# Redesigning a minibinder for a HicB family antitoxin

The target is a type II toxin-antitoxin system HicB family antitoxin from Labrys.

Target sequence: MTHYVALIAGQNGAYDVVFPDCPGCVAHGRTIDEAHRRASAELSRWLRDQDASHIIRPVARSQATLLANLDFADAVADGALMMSVGAGAMQDPAAHQPSMR

Starting binder: MEEQIKKALENVLKEKYEEVEAEIISVKESGEELVVKAKLTLKDGGVEITITSNELLDANVDQSGIEAQLRESFKKKGLLN

Here is the predicted structure of the unmutated complex.
Amino acid sequence: MTHYVALIAGQNGAYDVVFPDCPGCVAHGRTIDEAHRRASAELSRWLRDQDASHIIRPVARSQATLLANLDFADAVADGALMMSVGAGAMQDPAAHQPSMR
Amino acid sequence: MEEQIKKALENVLKEKYEEVEAEIISVKESGEELVVKAKLTLKDGGVEITITSNELLDANVDQSGIEAQLRESFKKKGLLN
């Protein structure tokens, strides 16, 4: 299972997720559980798109490595959560070739 | 005290998560406050997440006061309901 670190910012039912190592992979949720589930699903979709386009997946930096970067350390100090997110292993519509959409 | 803060983190988060492990990354004392950075491993329903968070705590309270502050912070951050 492939894990990438996400930064989660927000409060009071509005949480935004970004992946420093996966540009354009973003998610949103009204709870941390929802944000985590949506982030996992979006990461899985994002990685499948990389694979389908024959683009090598980005290197997954650890939380410790990202915390050594001042910008990410500052984000966490300002209240963001840093969370490791696994790409889901669901065999879902991608396996059924959703060509009609 | 790192041990006291670690115990408080675990006690508070065990209210929601089946298994909790807290690892203190740093504690910085600044006047009346402690600035605590911690790595939290939280397991519930077969799902495990690893989170790094930063917490600001009043340095002049007992164990239960630390827990109350952490509970409020985690509710705001969405880690507790």

All structures and binding outcomes here are predictions from modeled complexes, not measurements.

## Step 1: I51G and K76H

Ile51, in the binder's third strand, rested against target Leu81 and Met83. Lys76, in its second helix, made a backbone hydrogen bond to target Tyr15.

The variant was dropped, with binding predicted to be worse than for the starting design, which remained the incumbent. It could not be placed reliably on the target. Glycine removes a hydrophobic side chain and loosens a strand, making I51G the likelier culprit.

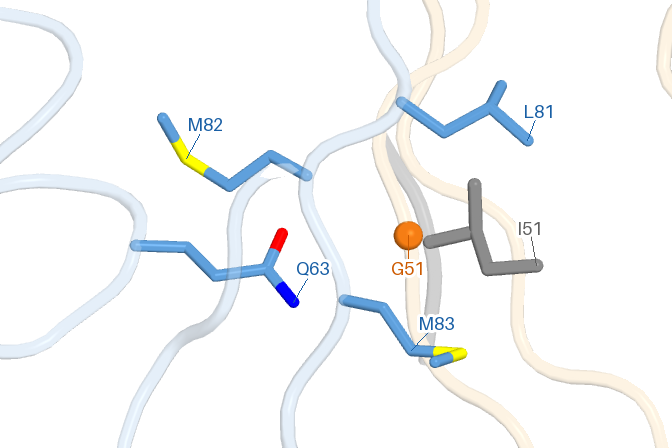
I51G overlaid on the earlier pose, with the old side chain gray, the new residue orange and target Gln63, Leu81, Met82 and Met83 blue. Dashes in these pictures mark polar contacts in a single prediction; the text goes by what most predictions agree on, which may be fewer bonds.

## Step 2: K16A, I49R and K76R

Lys16, in the binder's first helix, formed a salt bridge with target Asp33. Ile49, in the third strand, lay against target His36 and Met83, while Lys76 bonded to target Tyr15.

In summary, the prediction was a large setback, with no dependable binding arrangement. Alanine cannot form the salt bridge, and arginine brings charge to a partly hydrophobic patch; either could have hurt.

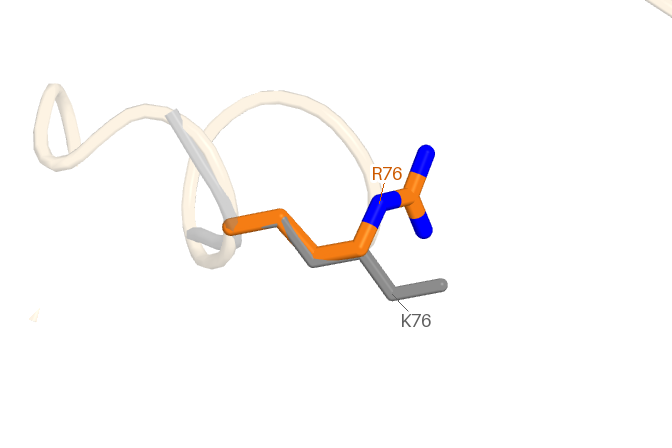
K76R overlaid on the earlier pose, with no target residue close enough to draw.

## Step 3: T52F, N54Q and L79F

Binder Thr52 hydrogen-bonded to target Gln63, touched Leu67 and paired backbones with Met82. Further along the strand, Asn54 met target Val76 and Ala77. Leu79, in a binder loop, leaned on target Leu81.

With these substitutions in place, predicted binding fell sharply and the docking became uncertain. Three larger side chains may have crowded the interface, and phenylalanine lacks threonine's hydrogen-bonding hydroxyl.

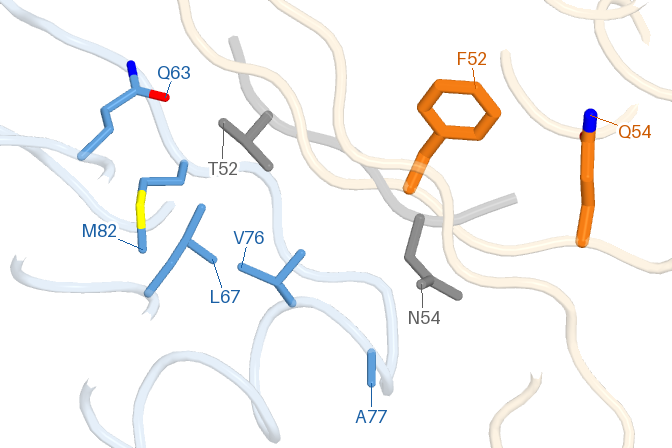
T52F and N54Q on the earlier pose, near target Gln63, Leu67, Val76, Ala77 and Met82.

## Step 4: E33M and S53A

Glu33, in the binder's second strand, had no lasting contact with the target. Binder Ser53 only grazed target Val76 and Leu81.

This variant was set aside, being predicted to bind far worse. No trustworthy complex emerged, and such sparse original contacts do not explain why.

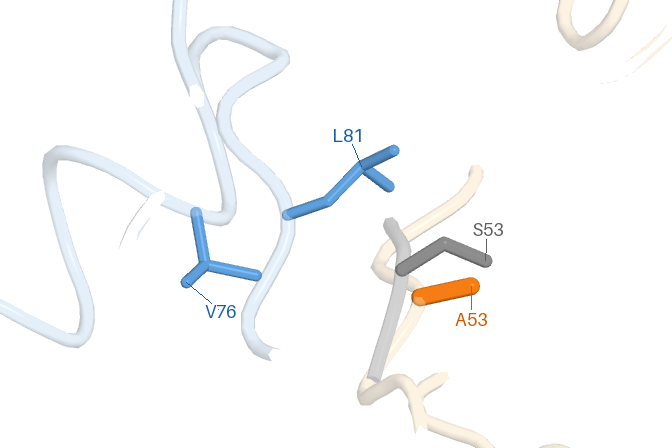
S53A beside target Val76 and Leu81.

## Step 5: N54D, K76M and K77R

Binder Asn54 sat against target Val76 and Ala77. In the second helix, Lys76 bonded to target Tyr15 and Lys77 lay against target Leu81.

The predicted result was a setback, and the binder's position was unresolved. Aspartate may be unwelcome beside nonpolar residues, but its effect cannot be separated from the helix changes.

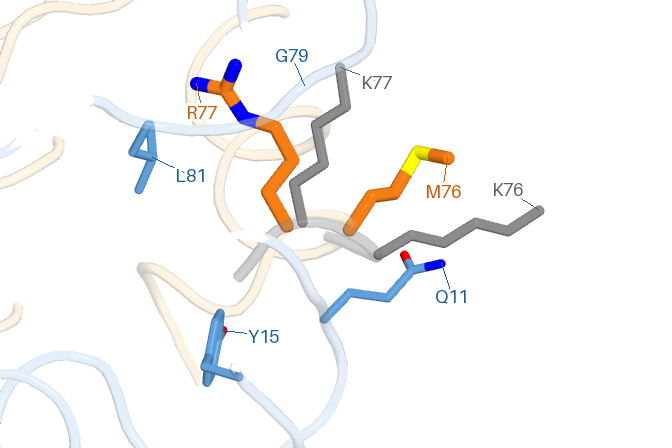
K77R and K76M near target Gln11, Tyr15, Gly79 and Leu81.

## Step 6: D44H

Asp44, in the binder's second strand, made no sustained contact with the target.

With D44H in place, predicted binding rose, and the variant became the incumbent. His44 had no regular target partner either, but binder Leu79 now reached target Ile32. The benefit was presumably indirect, perhaps a small shift in how the binder sat.

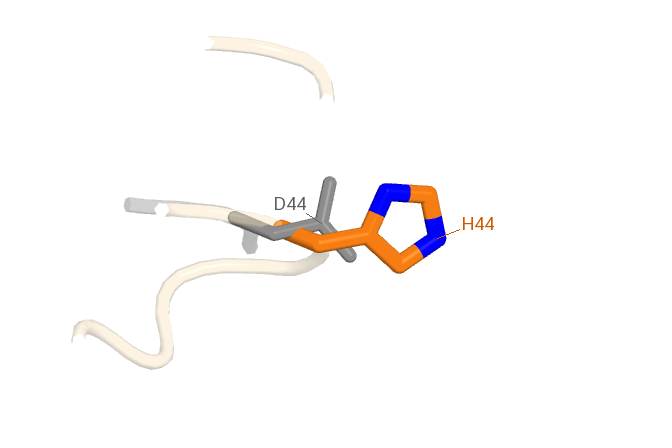
D44H, with no target residue near enough to be shown.

## Step 7: K77Q

In the incumbent, binder Lys77 nestled against target Gly79 and Leu81.

The K77Q variant was rejected: it was predicted to bind far worse and had no well-defined placement. This lone substitution showed how sensitive the position was. Lysine's long hydrocarbon stem can serve as a packing surface, and glutamine may have lacked its reach, its charge or both.

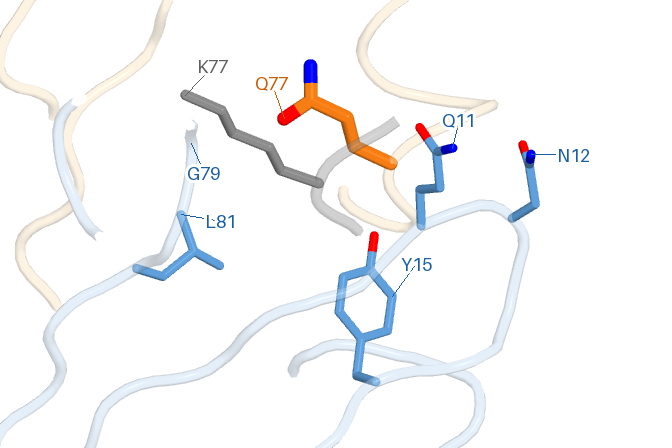
K77Q near target Gln11, Asn12, Tyr15, Gly79 and Leu81.

## Step 8: T52D and G78A

Binder Thr52 engaged target Gln63, Leu67 and Met82. Gly78, in the loop after the second helix, made a backbone hydrogen bond to target Tyr15.

The pair amounted to a major predicted setback, leaving the binding geometry in doubt. Aspartate would put charge beside Leu67, while alanine might resist a backbone turn that glycine adopts easily.

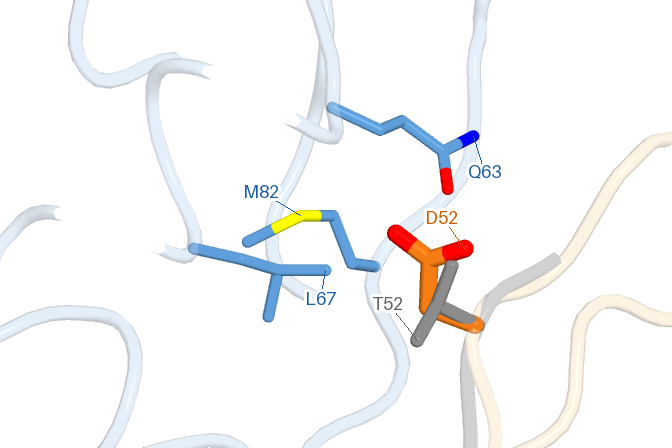
T52D on the earlier pose, beside target Gln63, Leu67 and Met82.

## Step 9: N54Y, G78W and L79F

Binder Asn54 touched target Val76 and Ala77, Gly78 bonded to target Tyr15, and Leu79 contacted target Ile32 and Leu81.

With all three in place, predicted binding dropped steeply, and no convincing fit was found. The aromatic rings may have been too bulky, especially side by side in the loop.

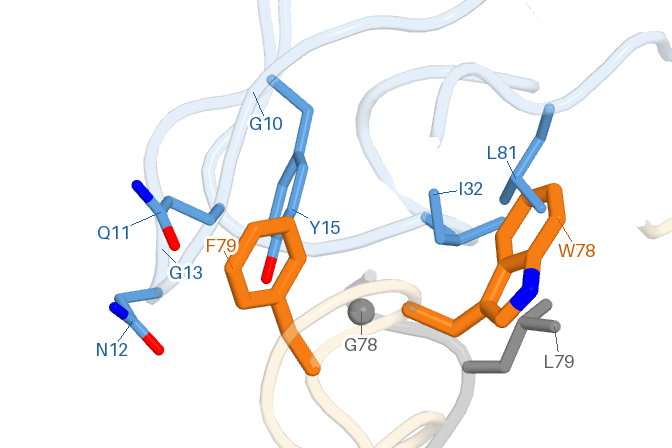
L79F and G78W on the earlier pose, near target residues including Tyr15, Ile32 and Leu81.

## Step 10: T50E, K76E and K77D

Binder Thr50 made backbone hydrogen bonds with target Gln63 and Ser84. Lys76 used its backbone to engage target Asn12 and Tyr15, and Lys77 lay against target Gly79 and Leu81.

The variant was discarded, with far weaker predicted binding and an unreliable docking. Swapping both lysines for acids reversed the charge at the helix's end and shortened residue 77, plausibly doing more harm than T50E.

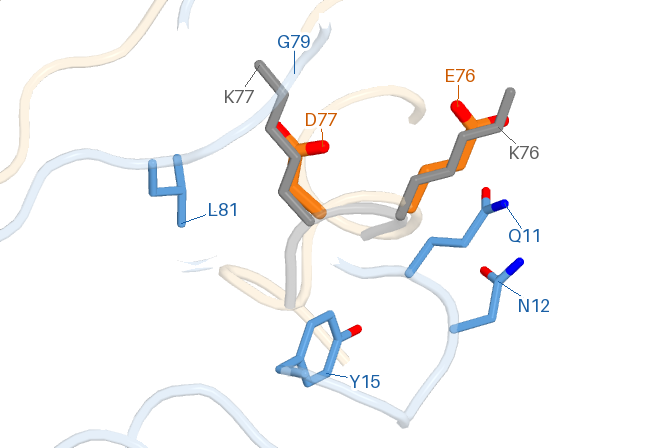
K77D and K76E on the earlier pose, near target Gln11, Asn12, Tyr15, Gly79 and Leu81.

## Step 11: I49N, T52W and S53I

Along the binder's third strand, Ile49 met target His36 and Met83, Thr52 engaged target Gln63, Leu67 and Met82, and Ser53 brushed target Val76 and Leu81.

Together they were a large predicted setback, without a credible bound arrangement. Asparagine offers less hydrophobic surface, while tryptophan and isoleucine may have obstructed the pairing of binder and target strands.

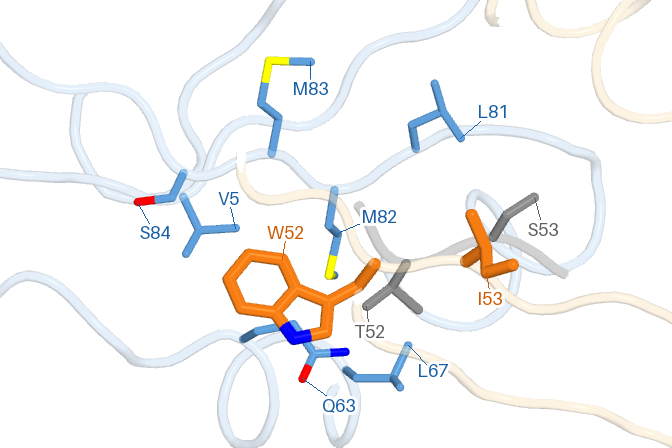
T52W and S53I among target residues including Gln63, Leu67, Leu81 and Met82.

## Step 12: V20A, I49Y and T50D

Val20, in the binder's first strand, had no persistent target contact. Ile49 rested on target His36 and Met83, and Thr50 made backbone bonds with target Gln63 and Ser84.

With this trio in place, predicted binding rose greatly, and the variant took over as incumbent. Tyr49 kept the His36 and Met83 contacts and added a hydrogen bond to target Asp33. Asp50 preserved the backbone bonds, and Ala20 stayed out of the interface. Tyrosine's combination of ring and hydroxyl is the most visible explanation, although no substitution was tested alone.

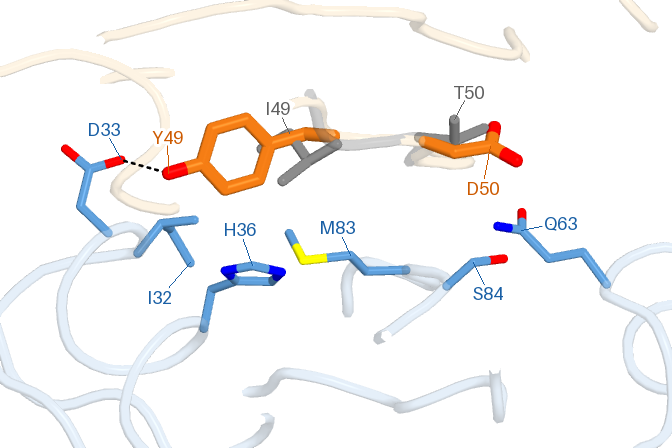
T50D and I49Y beside target Ile32, Asp33, His36, Gln63, Met83 and Ser84.

## Step 13: G46Y and K77S

Gly46, in a binder loop, had no consistent target partner. Lys77 touched target Gly79 in the new incumbent.

This variant was dropped, as it was predicted to bind much worse and could not be positioned with confidence. Serine lacks lysine's reach, echoing K77Q, though losing the loop glycine could also have mattered.

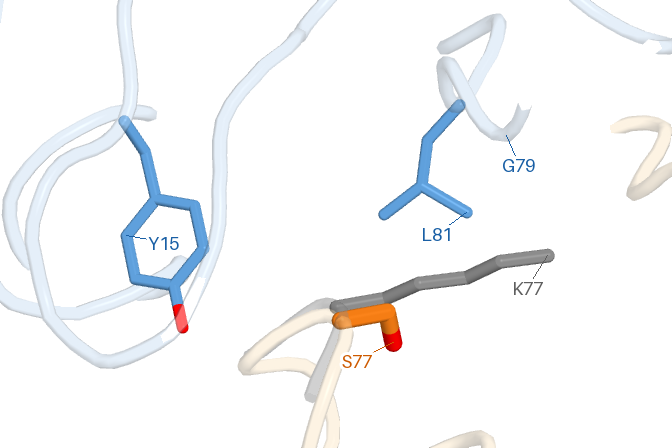
K77S on the earlier pose, near target Tyr15, Gly79 and Leu81.

## Step 14: K77F

Binder Lys77, still resting against target Gly79, was replaced by itself this time.

The verdict was a severe predicted setback, with an ill-defined complex. Hydrophobic bulk was apparently no substitute for lysine, suggesting that the site favors its slim, flexible shape or its charged tip.

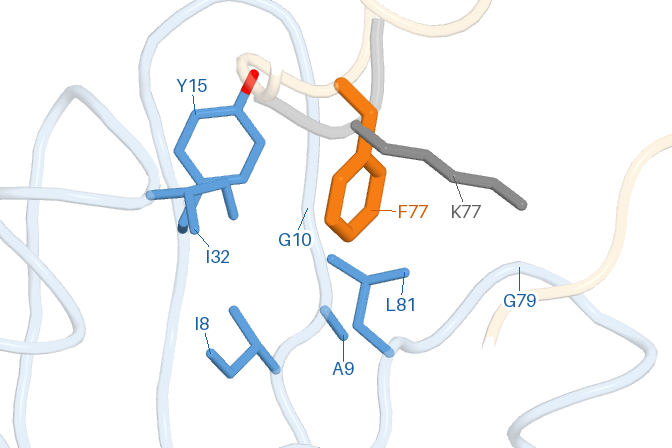
K77F among target residues including Tyr15, Ile32, Gly79 and Leu81.

## Step 15: G78Y

Binder Gly78 contributed a backbone hydrogen bond to target Tyr15.

With G78Y in place, predicted binding fell a long way and the placement became doubtful. Alanine and tryptophan had also appeared in unsuccessful variants here, so the loop probably needs glycine's backbone freedom or its lack of a side chain.

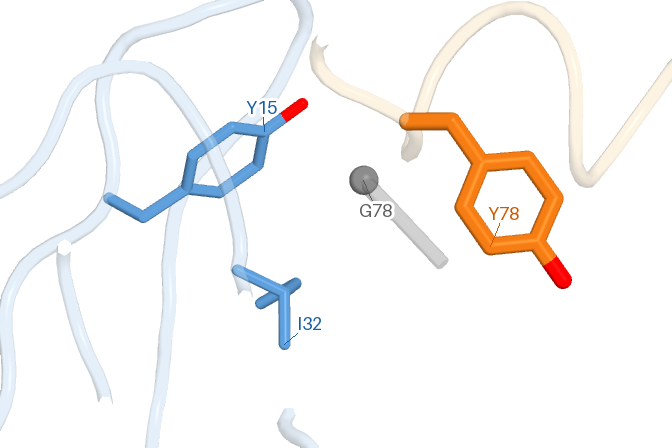
G78Y on the earlier pose, near target Tyr15 and Ile32.

## Step 16: D50S and S53N

Binder Asp50 made backbone bonds with target Gln63 and Ser84, while Ser53 lightly touched target Val76 and Leu81.

The variant was not kept, because predicted binding was far worse. Ser50 retained the backbone bonds and Asn53 pressed against Leu81, but binder Thr52 lost its contact with target Leu67. The larger residue at 53 may have nudged the strand, or aspartate's charge may have been missed.

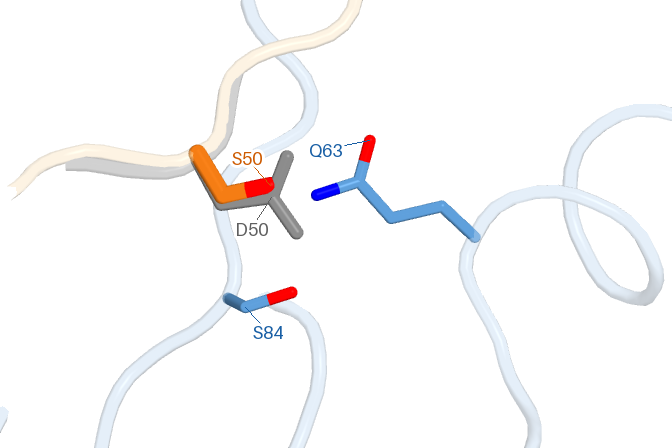
D50S beside target Gln63 and Ser84.

## Step 17: K7S and K37L

Neither Lys7, in the binder's first helix, nor Lys37, in its second strand, had a lasting target contact.

In sum, the prediction was an improvement, and this became the incumbent. Ser7 remained outside the interface, while Leu37 just grazed target Val76. A nonpolar neighbor may suit that valine, but so faint a contact hardly explains the gain, and K7S may have contributed.

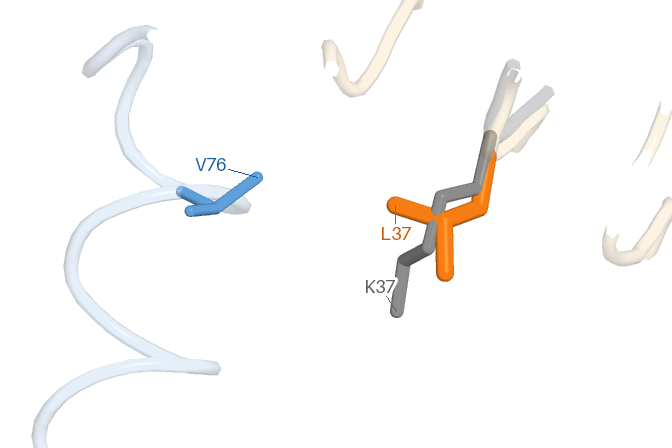
K37L beside target Val76.

## Step 18: D50R, S53T and N54F

Binder Asp50 bonded through its backbone to target Gln63 and Ser84, Ser53 skimmed target Val76 and Leu81, and Asn54 met target Val76 and Ala77.

With these in place, predicted binding fell heavily. All three new residues kept the same partners, so the contacts do not account for the loss. Charge reversal at 50 or added bulk at 53 and 54 are possibilities.

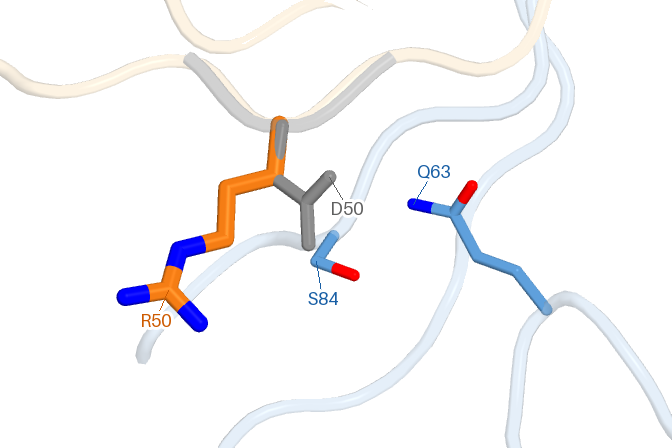
D50R beside target Gln63 and Ser84.

## Step 19: Y49G and K77Q

Binder Tyr49 hydrogen-bonded to target Asp33 and lay against His36 and Met83. Lys77 contacted target Gly79 and Leu81.

The variant was dropped, with far poorer predicted binding and no secure placement. Glycine forfeits all of tyrosine's side-chain contacts, but K77Q had already been damaging alone, so the cost of Y49G is unknown.

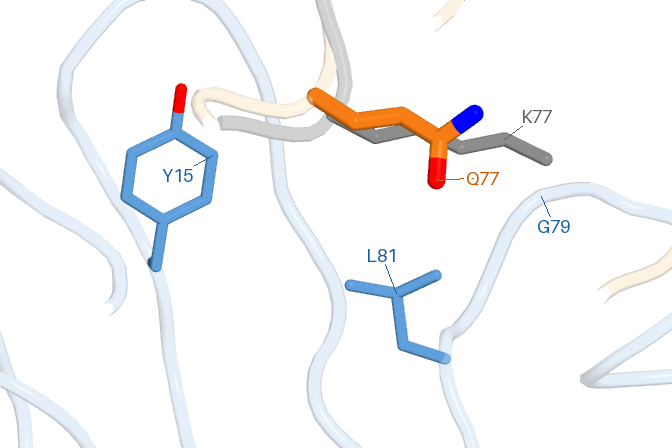
K77Q on the earlier pose, near target Tyr15, Gly79 and Leu81.

## The resulting design

The best design came from step 17 and carried K7S, V20A, K37L, D44H, I49Y and T50D. It was predicted to bind far better than the starting design, with a confidently modeled interface.

Final binder: MEEQIKSALENVLKEKYEEAEAEIISVKESGEELVVLAKLTLKHGGVEYDITSNELLDANVDQSGIEAQLRESFKKKGLLN

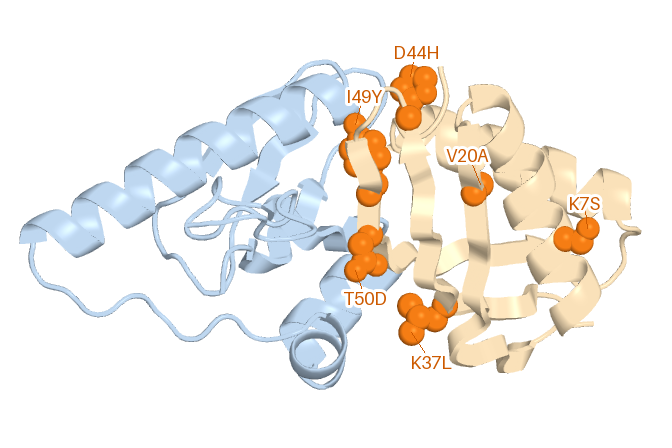
The final complex, with the target pale blue, the binder pale orange and the side chains that differ from the start as orange spheres.

## What this target wants

The predictions favor a binder strand that pairs backbones with target Met82 and Ser84. Along that strand, they favor tyrosine at 49, reaching target Asp33 while covering His36 and Met83, and aspartate at 50. Hydrophobic Ile51 meets target Leu81 and Met83, and compact Thr52 serves both Gln63 and Leu67. Small, polar Ser53 and Asn54 fared best near target Val76. These preferences all rest on combined substitutions.

The firmest evidence concerns the end of the binder's second helix and the following loop, where single substitutions showed a predicted preference for Lys77 and Gly78. Their neighbors Lys76 and Leu79 engage target Gln11, Asn12, Tyr15 and Leu81, while binder Lys16 supplies a salt bridge to target Asp33.

The models argue against replacing Lys77 or Gly78 and, more tentatively, against glycine in the pairing strand, bulky residues at 52 to 54 and acids at 76 and 77. Positions outside the direct interface deserve exploration, since changes there brought predicted gains, though not every time.